Designing a nanobody against pullulanase

A phenylalanine sits in a loop of pullulanase from Bacillales, with isoleucines, a leucine and a proline for neighbours. Beside this greasy stretch lie strands rich in arginine and other charged residues, and together they form the site for a 124-residue nanobody. A prediction model produced every structure and binding outcome here, and none was measured.

The target sequence, which may be one domain of the enzyme: MEIKEVKVDKIKDPFGILSGQRYEFLLNVEVDEEDELFTPSGLYVRVVYAAAAEGSDSRIVTHEIRERGTDKVLDFELEEEELAEFAAFCSAHVAESDKK

The starting nanobody: QVQLQESGGGLVQAGGSLRLSCAASGRTFSIYIFGWFRQAPGKEREFVAAIDWYESSTYDADSVKGRFAISRDNAKNTVYLQMNSLKPEDTAVYYCAAVAMSGDYDSDTYTEYWGQGTQVTVSS

Structure prediction before any mutation:
């Protein structure tokens, strides 16, 4: 699974209750045509990422694999190695969101 | 797109207990915060309690800490407010609120949804 394009947005906390900043990443990904996940319209992974804060490490809070165009959540989960790769990617890319 | 319905309000004696419920319906999959607010006559709406939907962390206002507890039932998309040791100053209309992200691929907005409110009256 290869990450191609990224959209990241800060998650708003109007009630002031979330610990640290959270981000929603929409990650366009590609898989081989022979992969069980392959979809002609494409795939993206939605990740909610929490940056490190007092008392909390950085982490992926939740993730979903979705079909582009329909936004249908597919009944697959990232494997542990893929989750670690996505967490590292999110960590490296929060600075890009913060420049805005 | 999201409707919130409070229930469980009513009249109760000081020192008594009451449990409020807030059921969410519609496009609930993007909700990430639920909260309870209240408004007494002649006062501004004030925060009571909230829950982080993904990680279940809860937050209480100082005025209700130790007496009120927010909780959730994921299967029913419902949050609860358990109110114990009620005082006359807790008399208010209680509102459920939810914060949701857009579900669209190219959208980054959020929306606050509010219920219509439920009356809680604590008699001395």
């Amino acid at each position: 699974m290869e990450i191609k394009e990224v959209k990241v947005d800060k998650i708003k906390d109007p009630f002031g209750i979330l610990s640290g900043q959270r981000y929603e990443f929409l990650l366009n990904v590609e898989v081989d045509e022979e992969d069980e996940l392959f979809t002609p319209s494409g795939l993206y992974v939605r990740v909610v990422y929490a940056a490190a804060a007092e008392g909390s490490d950085s982490r992926i809070v939740t993730h979903e694999i979705r079909e582009r165009g329909t936004d249908k959540v597919l009944d697959f989960e990232l494997e542990e190695e893929e989750l670690a790769e996505f967490a590292a990617f999110c960590s490296a890319h929060v600075a890009e969101s913060d420049k805005k | 797109q999201v409707q919130l319905q409070e229930s469980g309000g009513g009249l109760v004696q000081a020192g008594g207990s009451l449990r409020l419920s807030c059921a969410a319906s519609g496009r609930t999959f993007s909700i990430y915060i639920f909260g309870w607010f209240r408004q007494a006559p002649g006062k501004e709406r004030e925060f009571v309690a909230a829950i982080d939907w993904y990680e279940s962390s809860t937050y209480d206002a100082d005025s209700v800490k130790g007496r009120f507890a927010i909780s959730r039932d994921n299967a029913k998309n419902t949050v609860y407010l358990q109110m114990n040791s009620l005082k006359p100053e807790d008399t208010a209309v209680y509102y459920c609120a939810a914060v949701a992200m857009s579900g669209d691929y190219d959208s980054d907005t959020y929306t606050e949804y509010w219920g219509q409110g439920t009356q809680v009256t604590v008699s001395s």

Numbering runs sequentially along each chain, with no antibody scheme. Initially the nanobody's CDR1 loop lies against the target's I11, F15, I17 and L18, CDR2 meets its R22, R46 and R59, and CDR3 reaches from its P14 across the strands. All changes are in the nanobody. Each variant is built on and compared with the baseline, the best design so far, which stays unless a variant beats it.

What happens with Y32D in CDR1 and D52Y in CDR2? The pair is expected to hurt badly. In the baseline, Y32 rests on the target's I11 and L18 and hydrogen bonds to its K12 backbone, while D52 touches target L18 and forms a salt bridge with R22. The variant has no reliable pose, but it plausibly suffers from putting a charge beside hydrophobic residues and removing an arginine's partner.

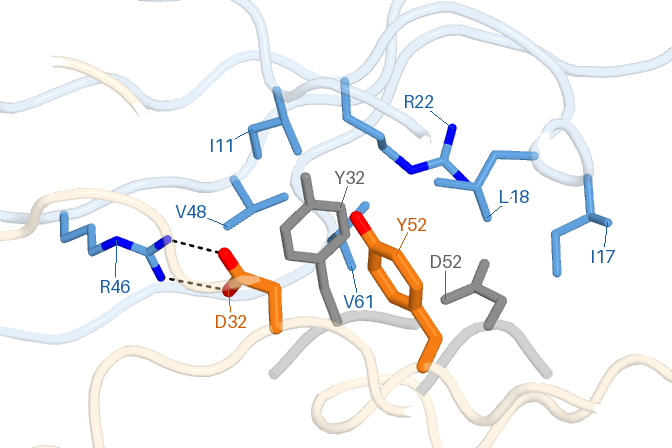
D52Y and Y32D near target I11, L18 and R22, with old side chains gray, new ones orange and target residues blue. Only one of the repeated predictions is pictured each time, with dashes for its possible hydrogen bonds; some don't hold up in repeat predictions, and the text doesn't count them.

How does E55D in CDR2 fare alongside S102R in CDR3? This variant is expected to hurt binding. E55 pairs with the target's R22 and R59 and leans on V61, whereas the shorter aspartate keeps only R59, suggesting that reach matters as well as charge. S102 just grazes target E24, and arginine finds no lasting partner.

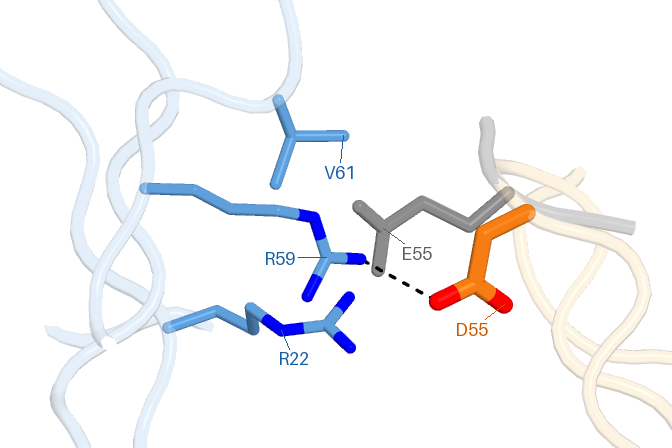
E55D with target R22, R59 and V61.

What if CDR2 takes both Y54E and E55F? A large loss is predicted. Y54 hydrogen bonds to the target's R46 and lies against V61 and T62, and phenylalanine cannot replace the salt bridges of E55. The model cannot place the variant with confidence. The ring and the acid apparently cannot simply trade places.

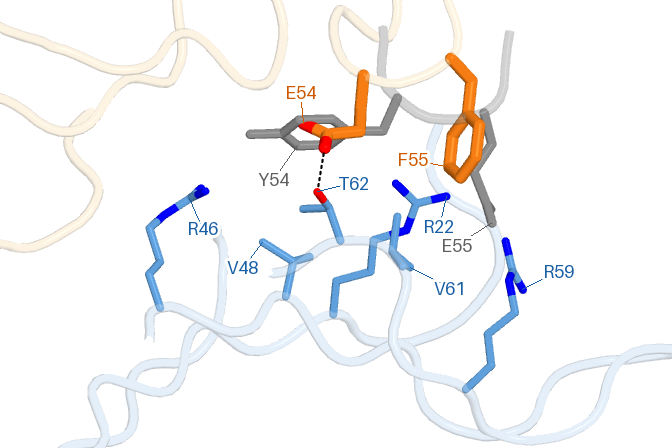
E55F and Y54E with target R22, R46, R59, V61 and T62.

What comes of Y59I in CDR2 with Y105H in CDR3? They are expected to make little difference, so the baseline stays. Isoleucine still touches the target's I17 but lacks the tyrosine's hydrogen bond to that residue's backbone. H105 gives up contact with target L26, Y44 and N28. These contacts may be worth little, or their loss may be offset as the nanobody's D104 moves away from the like charge of target D71.

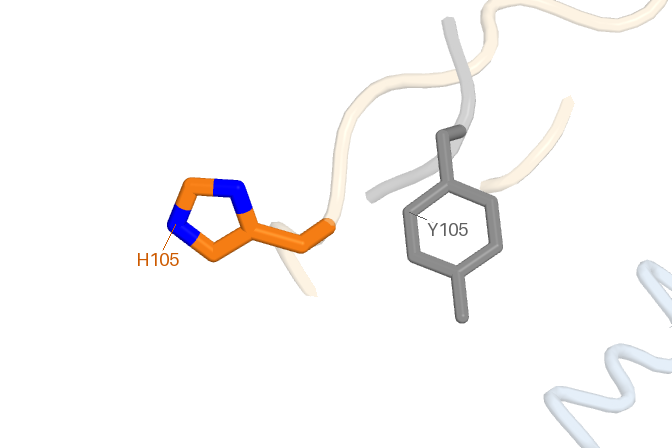
Y105H, with the old binder laid onto the new pose and no target residue close enough to draw.

What about D52L and Y59F, both in CDR2? Together they are expected to hurt severely, and no dependable pose emerges. Leucine cannot pair with the target's R22, and phenylalanine lacks the hydroxyl that bonds to its I17 backbone. Since Y59I gave up that bond in a variant that held level, suspicion falls mainly on D52L.

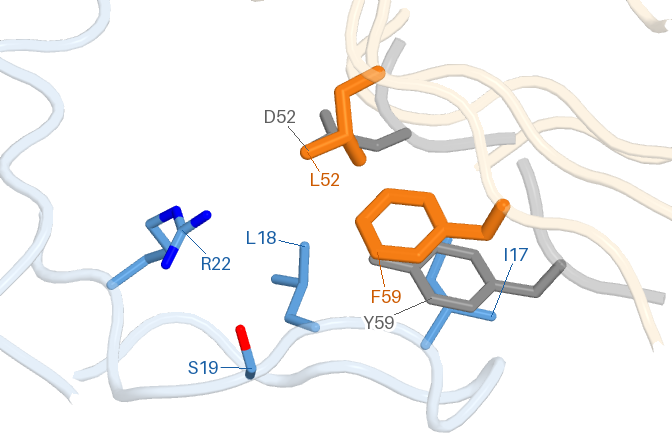
D52L and Y59F with target I17, L18 and R22.

How do I33V in CDR1 and Y110I in CDR3 turn out? The prediction is that they hurt. I33 nestles against the target's F15, I17 and L18, and Y110 lies on its K12 and P14. Both replacements are smaller and may cover these surfaces less well, though the pose is too uncertain to show it.

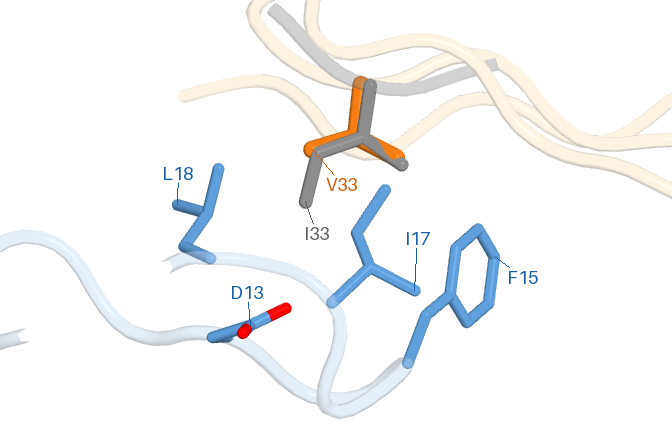
I33V with target F15, I17 and L18.

And I33N, combined with I51G in CDR2? Predicted binding falls sharply, with no trustworthy pose. Asparagine brings a polar amide to the target's greasy F15, I17 and L18. The nanobody's I51 only brushes target I17, but glycine there could loosen the support for CDR2. Either could be responsible.

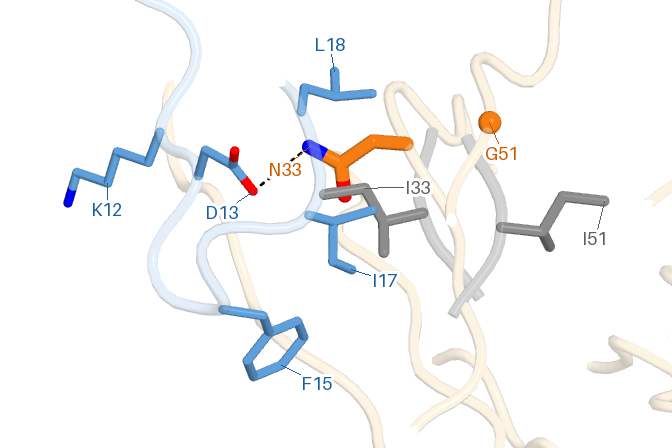
I33N and I51G with target F15, I17 and L18.

What follows from E55T with D108Y in CDR3? These changes are expected to hurt greatly, and the model settles on no pose. D108 sits close to the target's D9, so removing its charge might relieve repulsion. But threonine cannot make E55's salt bridges to target R22 and R59, which may outweigh any relief.

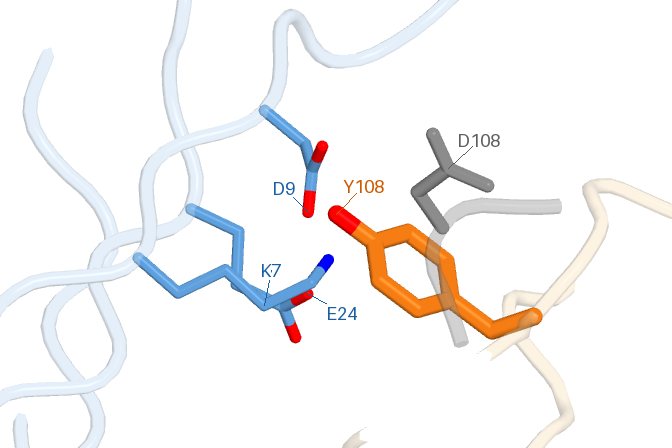
D108Y near target K7, D9 and E24, with the variant laid onto the earlier design's pose.

What do I33L and the CDR3 change D104N do? They are expected to help, and both enter the baseline. Leucine touches the same target residues as isoleucine, F15, I17 and L18. D104 faced the target's negative D71, and neutral asparagine now rests against it. Less repulsion is a likely explanation, although leucine's shape may contribute too.

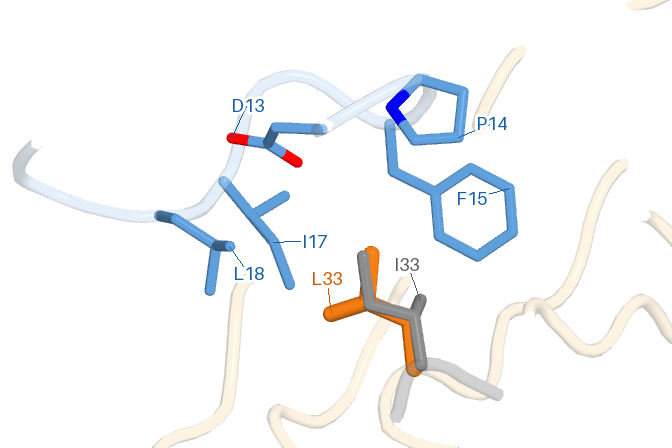
I33L with target P14, F15, I17 and L18.

Where do L33H and Y110R lead? They are expected to hurt heavily, leaving no credible pose. Histidine puts a polar ring where L33 meets the target's hydrophobic loop. Y110, now resting on target K12 alone, becomes a positive residue beside a lysine. Both are plausible mismatches.

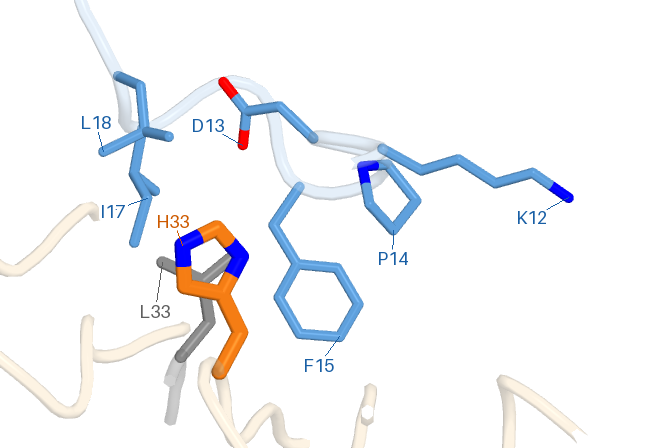
L33H with target P14, F15, I17 and L18.

What is the effect of Y105W and Y110M in CDR3? The pair is expected to help greatly and becomes the baseline. Y105 had come to touch only the target's R68. Tryptophan spreads over target E5, K7, L26, L27, N28, Y44 and R68, with hydrogen bonds involving backbone atoms to K7, Y44 and D71. The nanobody's S102 backbone and N104 also gain hydrogen bonds to target R66. M110 merely keeps the contact with target K12, so the broad indole anchoring the loop is the likelier cause, though it is not tested alone.

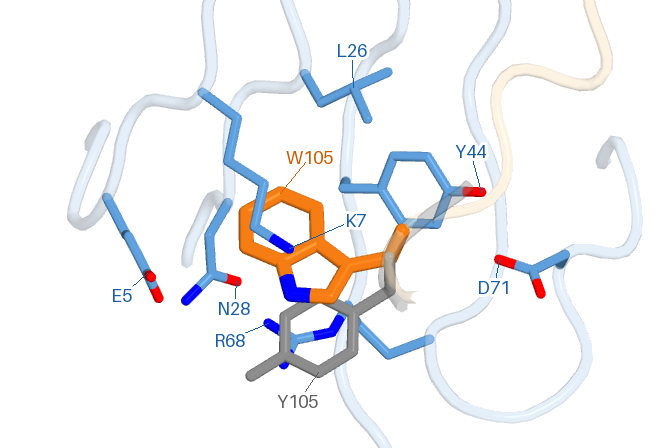
Y105W with target E5, K7, L26, N28, Y44, R68 and D71.

How does the design respond to Y54L with G103S in CDR3? This combination is expected to hurt. Leucine keeps the target's V48 and V61 but loses T62 and the hydrogen bond to R46. The G103 backbone bonds to target Y44 and R66, while serine keeps R66 and trades Y44 for E24. The nanobody's Y32 picks up target E24, R46 and V48, apparently too little compensation, as its V99, M101 and S102 also lose contacts.

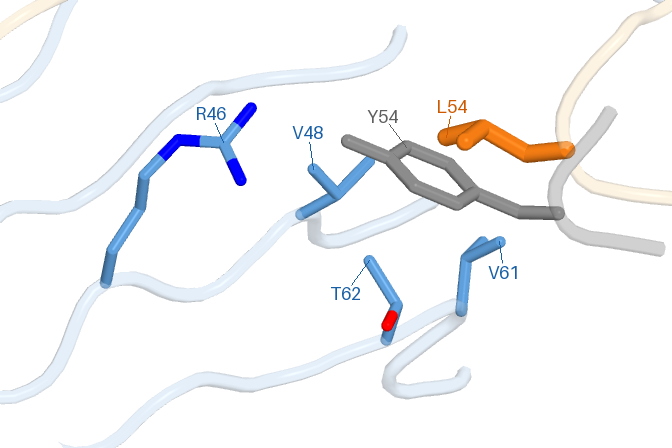
Y54L with target R46, V48, V61 and T62.

What if G103S is paired with M110F? The model expects this to hurt binding. Phenylalanine rests on the target's K12 as methionine does. Serine bonds to target E24, but the hydrogen bonds from the nanobody's S102 and N104 to target R66 disappear, as do those from positions 103 and 105 to target Y44. A side chain at 103 seems to disturb the surrounding loop.

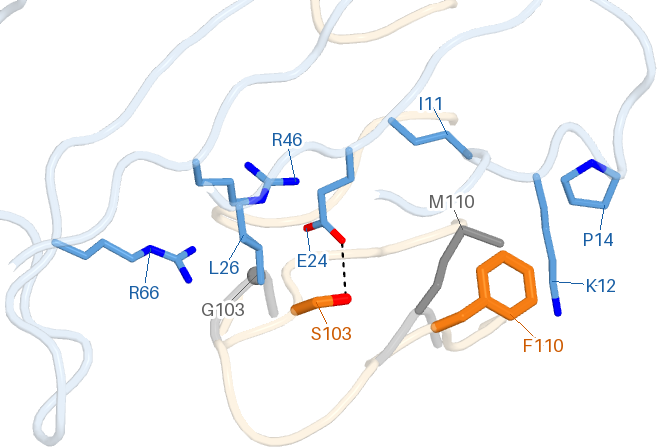
G103S and M110F with target K12, P14, E24, R46 and R66.

What results from D52Y with D106W in CDR3? A steep drop is expected, and the pose is unresolved. D106 hardly reaches the target's K7, so its contacts explain little. D52Y removes the salt bridge to target R22, a loss shared by the other heavily penalized variants at 52.

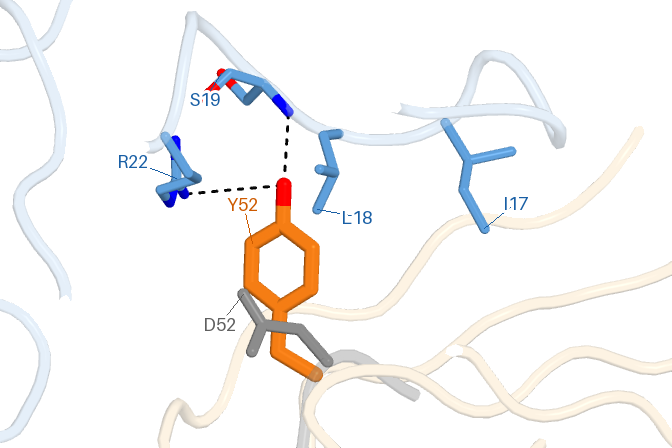
D52Y with target I17, L18 and R22.

How about Y32Q and S102E? They are expected to hurt substantially. Y32 now covers the target's I11 and L18 and hydrogen bonds to R22, but glutamine retains only I11. E102 loses the serine's backbone bond to target R66 and gains nothing stable. The nanobody's D52, Y54 and G103 also shed contacts, suggesting a wider shift.

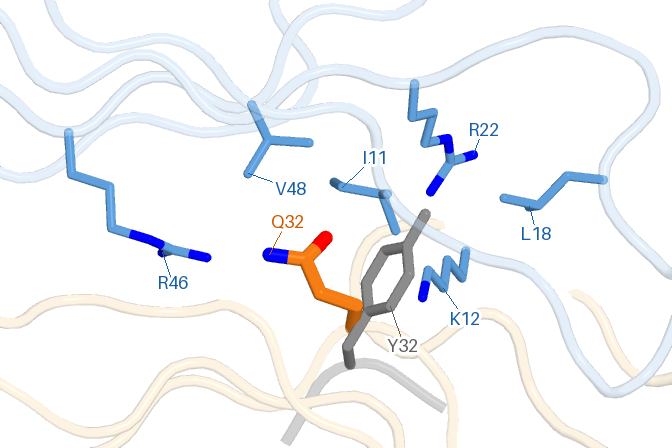
Y32Q with target I11, L18 and R22.

What do Y59E and S102L bring? The expected harm is large. Glutamate still touches the target's I17, though a charge is a poor match for it. L102 makes no lasting contact, and the nanobody's Y54 lets go of target R46 and V48 while G103 loses target Y44. Positive, negative and hydrophobic replacements at 102 all appear in poorer variants, so serine's small size may matter.

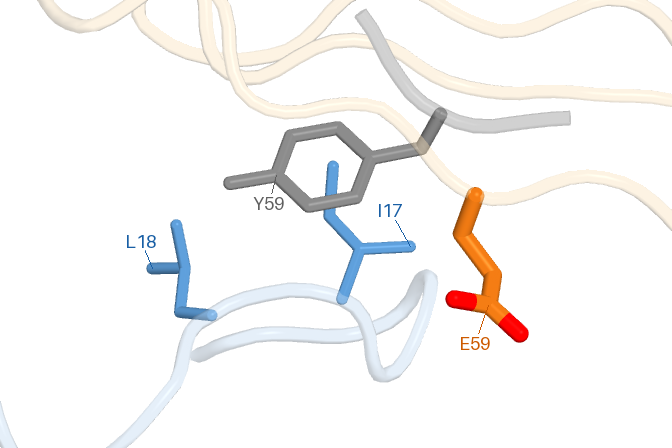
Y59E with target I17 and L18.

What happens when Y59F accompanies G103L? This is expected to hurt. Phenylalanine preserves the contact with the target's I17. L103 leans on target R66 but loses glycine's backbone bonds to it and to Y44. The nanobody's Y32, L33 and F47 gain contacts while D52 and Y54 lose some, as though the binder tilts to accommodate leucine.

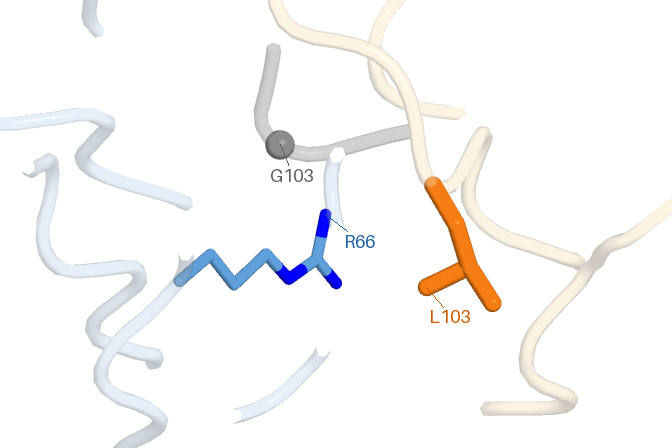
G103L with target R66, the old binder laid onto the new pose.

How does G103S do with F34M in CDR1? The two are expected to hurt a great deal. Serine again reaches the target's E24, and the same CDR3 bonds to target R66 and Y44 vanish as with M110F. Both side chains at 34 only skim target F15, so the contacts do not explain the larger loss.

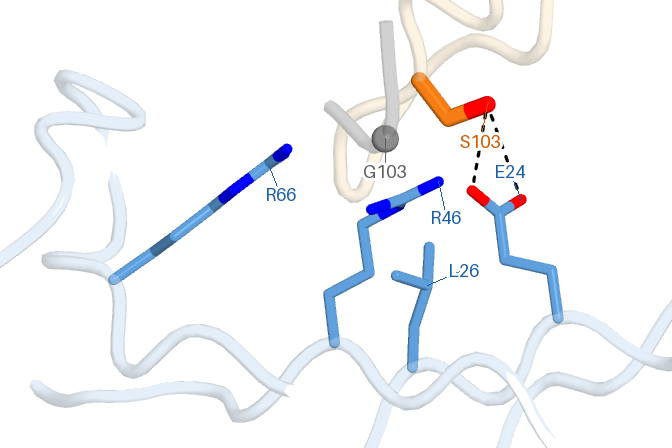
G103S with target E24, L26, R46 and R66.

The best design carries I33L, D104N, Y105W and Y110M. It has a confidently modelled interface and is predicted to bind far better than the start.

Its sequence: QVQLQESGGGLVQAGGSLRLSCAASGRTFSIYLFGWFRQAPGKEREFVAAIDWYESSTYDADSVKGRFAISRDNAKNTVYLQMNSLKPEDTAVYYCAAVAMSGNWDSDTMTEYWGQGTQVTVSS

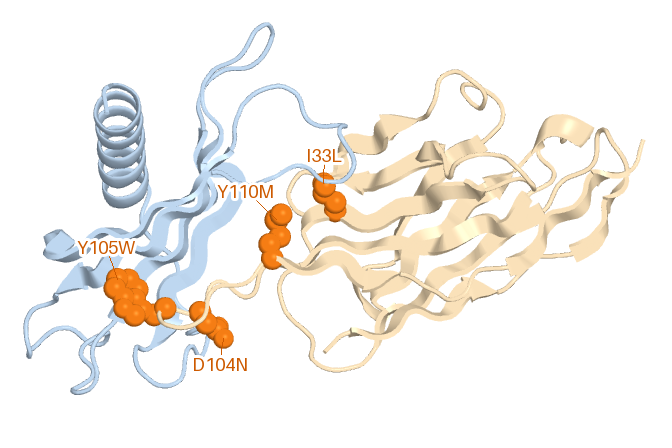
The final complex, with the target pale blue, the binder pale orange and side chains that differ from the start as orange spheres.

Since every change came in a pair, individual preferences remain inferences. Over the target's hydrophobic loop, the predictions favor nanobody tyrosine at 32 and leucine at 33, supported by F37, A50, A97 and V99 around target F15. Against the target's R22 and R59 they favor aspartate at 52 and glutamate at 55, with tyrosine at 54 reaching target R46. In CDR3 they favor serine at 102 and glycine at 103, whose backbones bond to target R66, neutral asparagine at 104 beside target D71, and tryptophan at 105 across the strands. Methionine serves at 110, and a hydrophobic residue seems sufficient at 59.

They disfavor smaller or polar residues at 33, losing the ring at 32 or 54, removing either CDR2 acid or shortening the one at 55, enlarging 102 or 103, and placing like charges opposite the target's D71 or K12.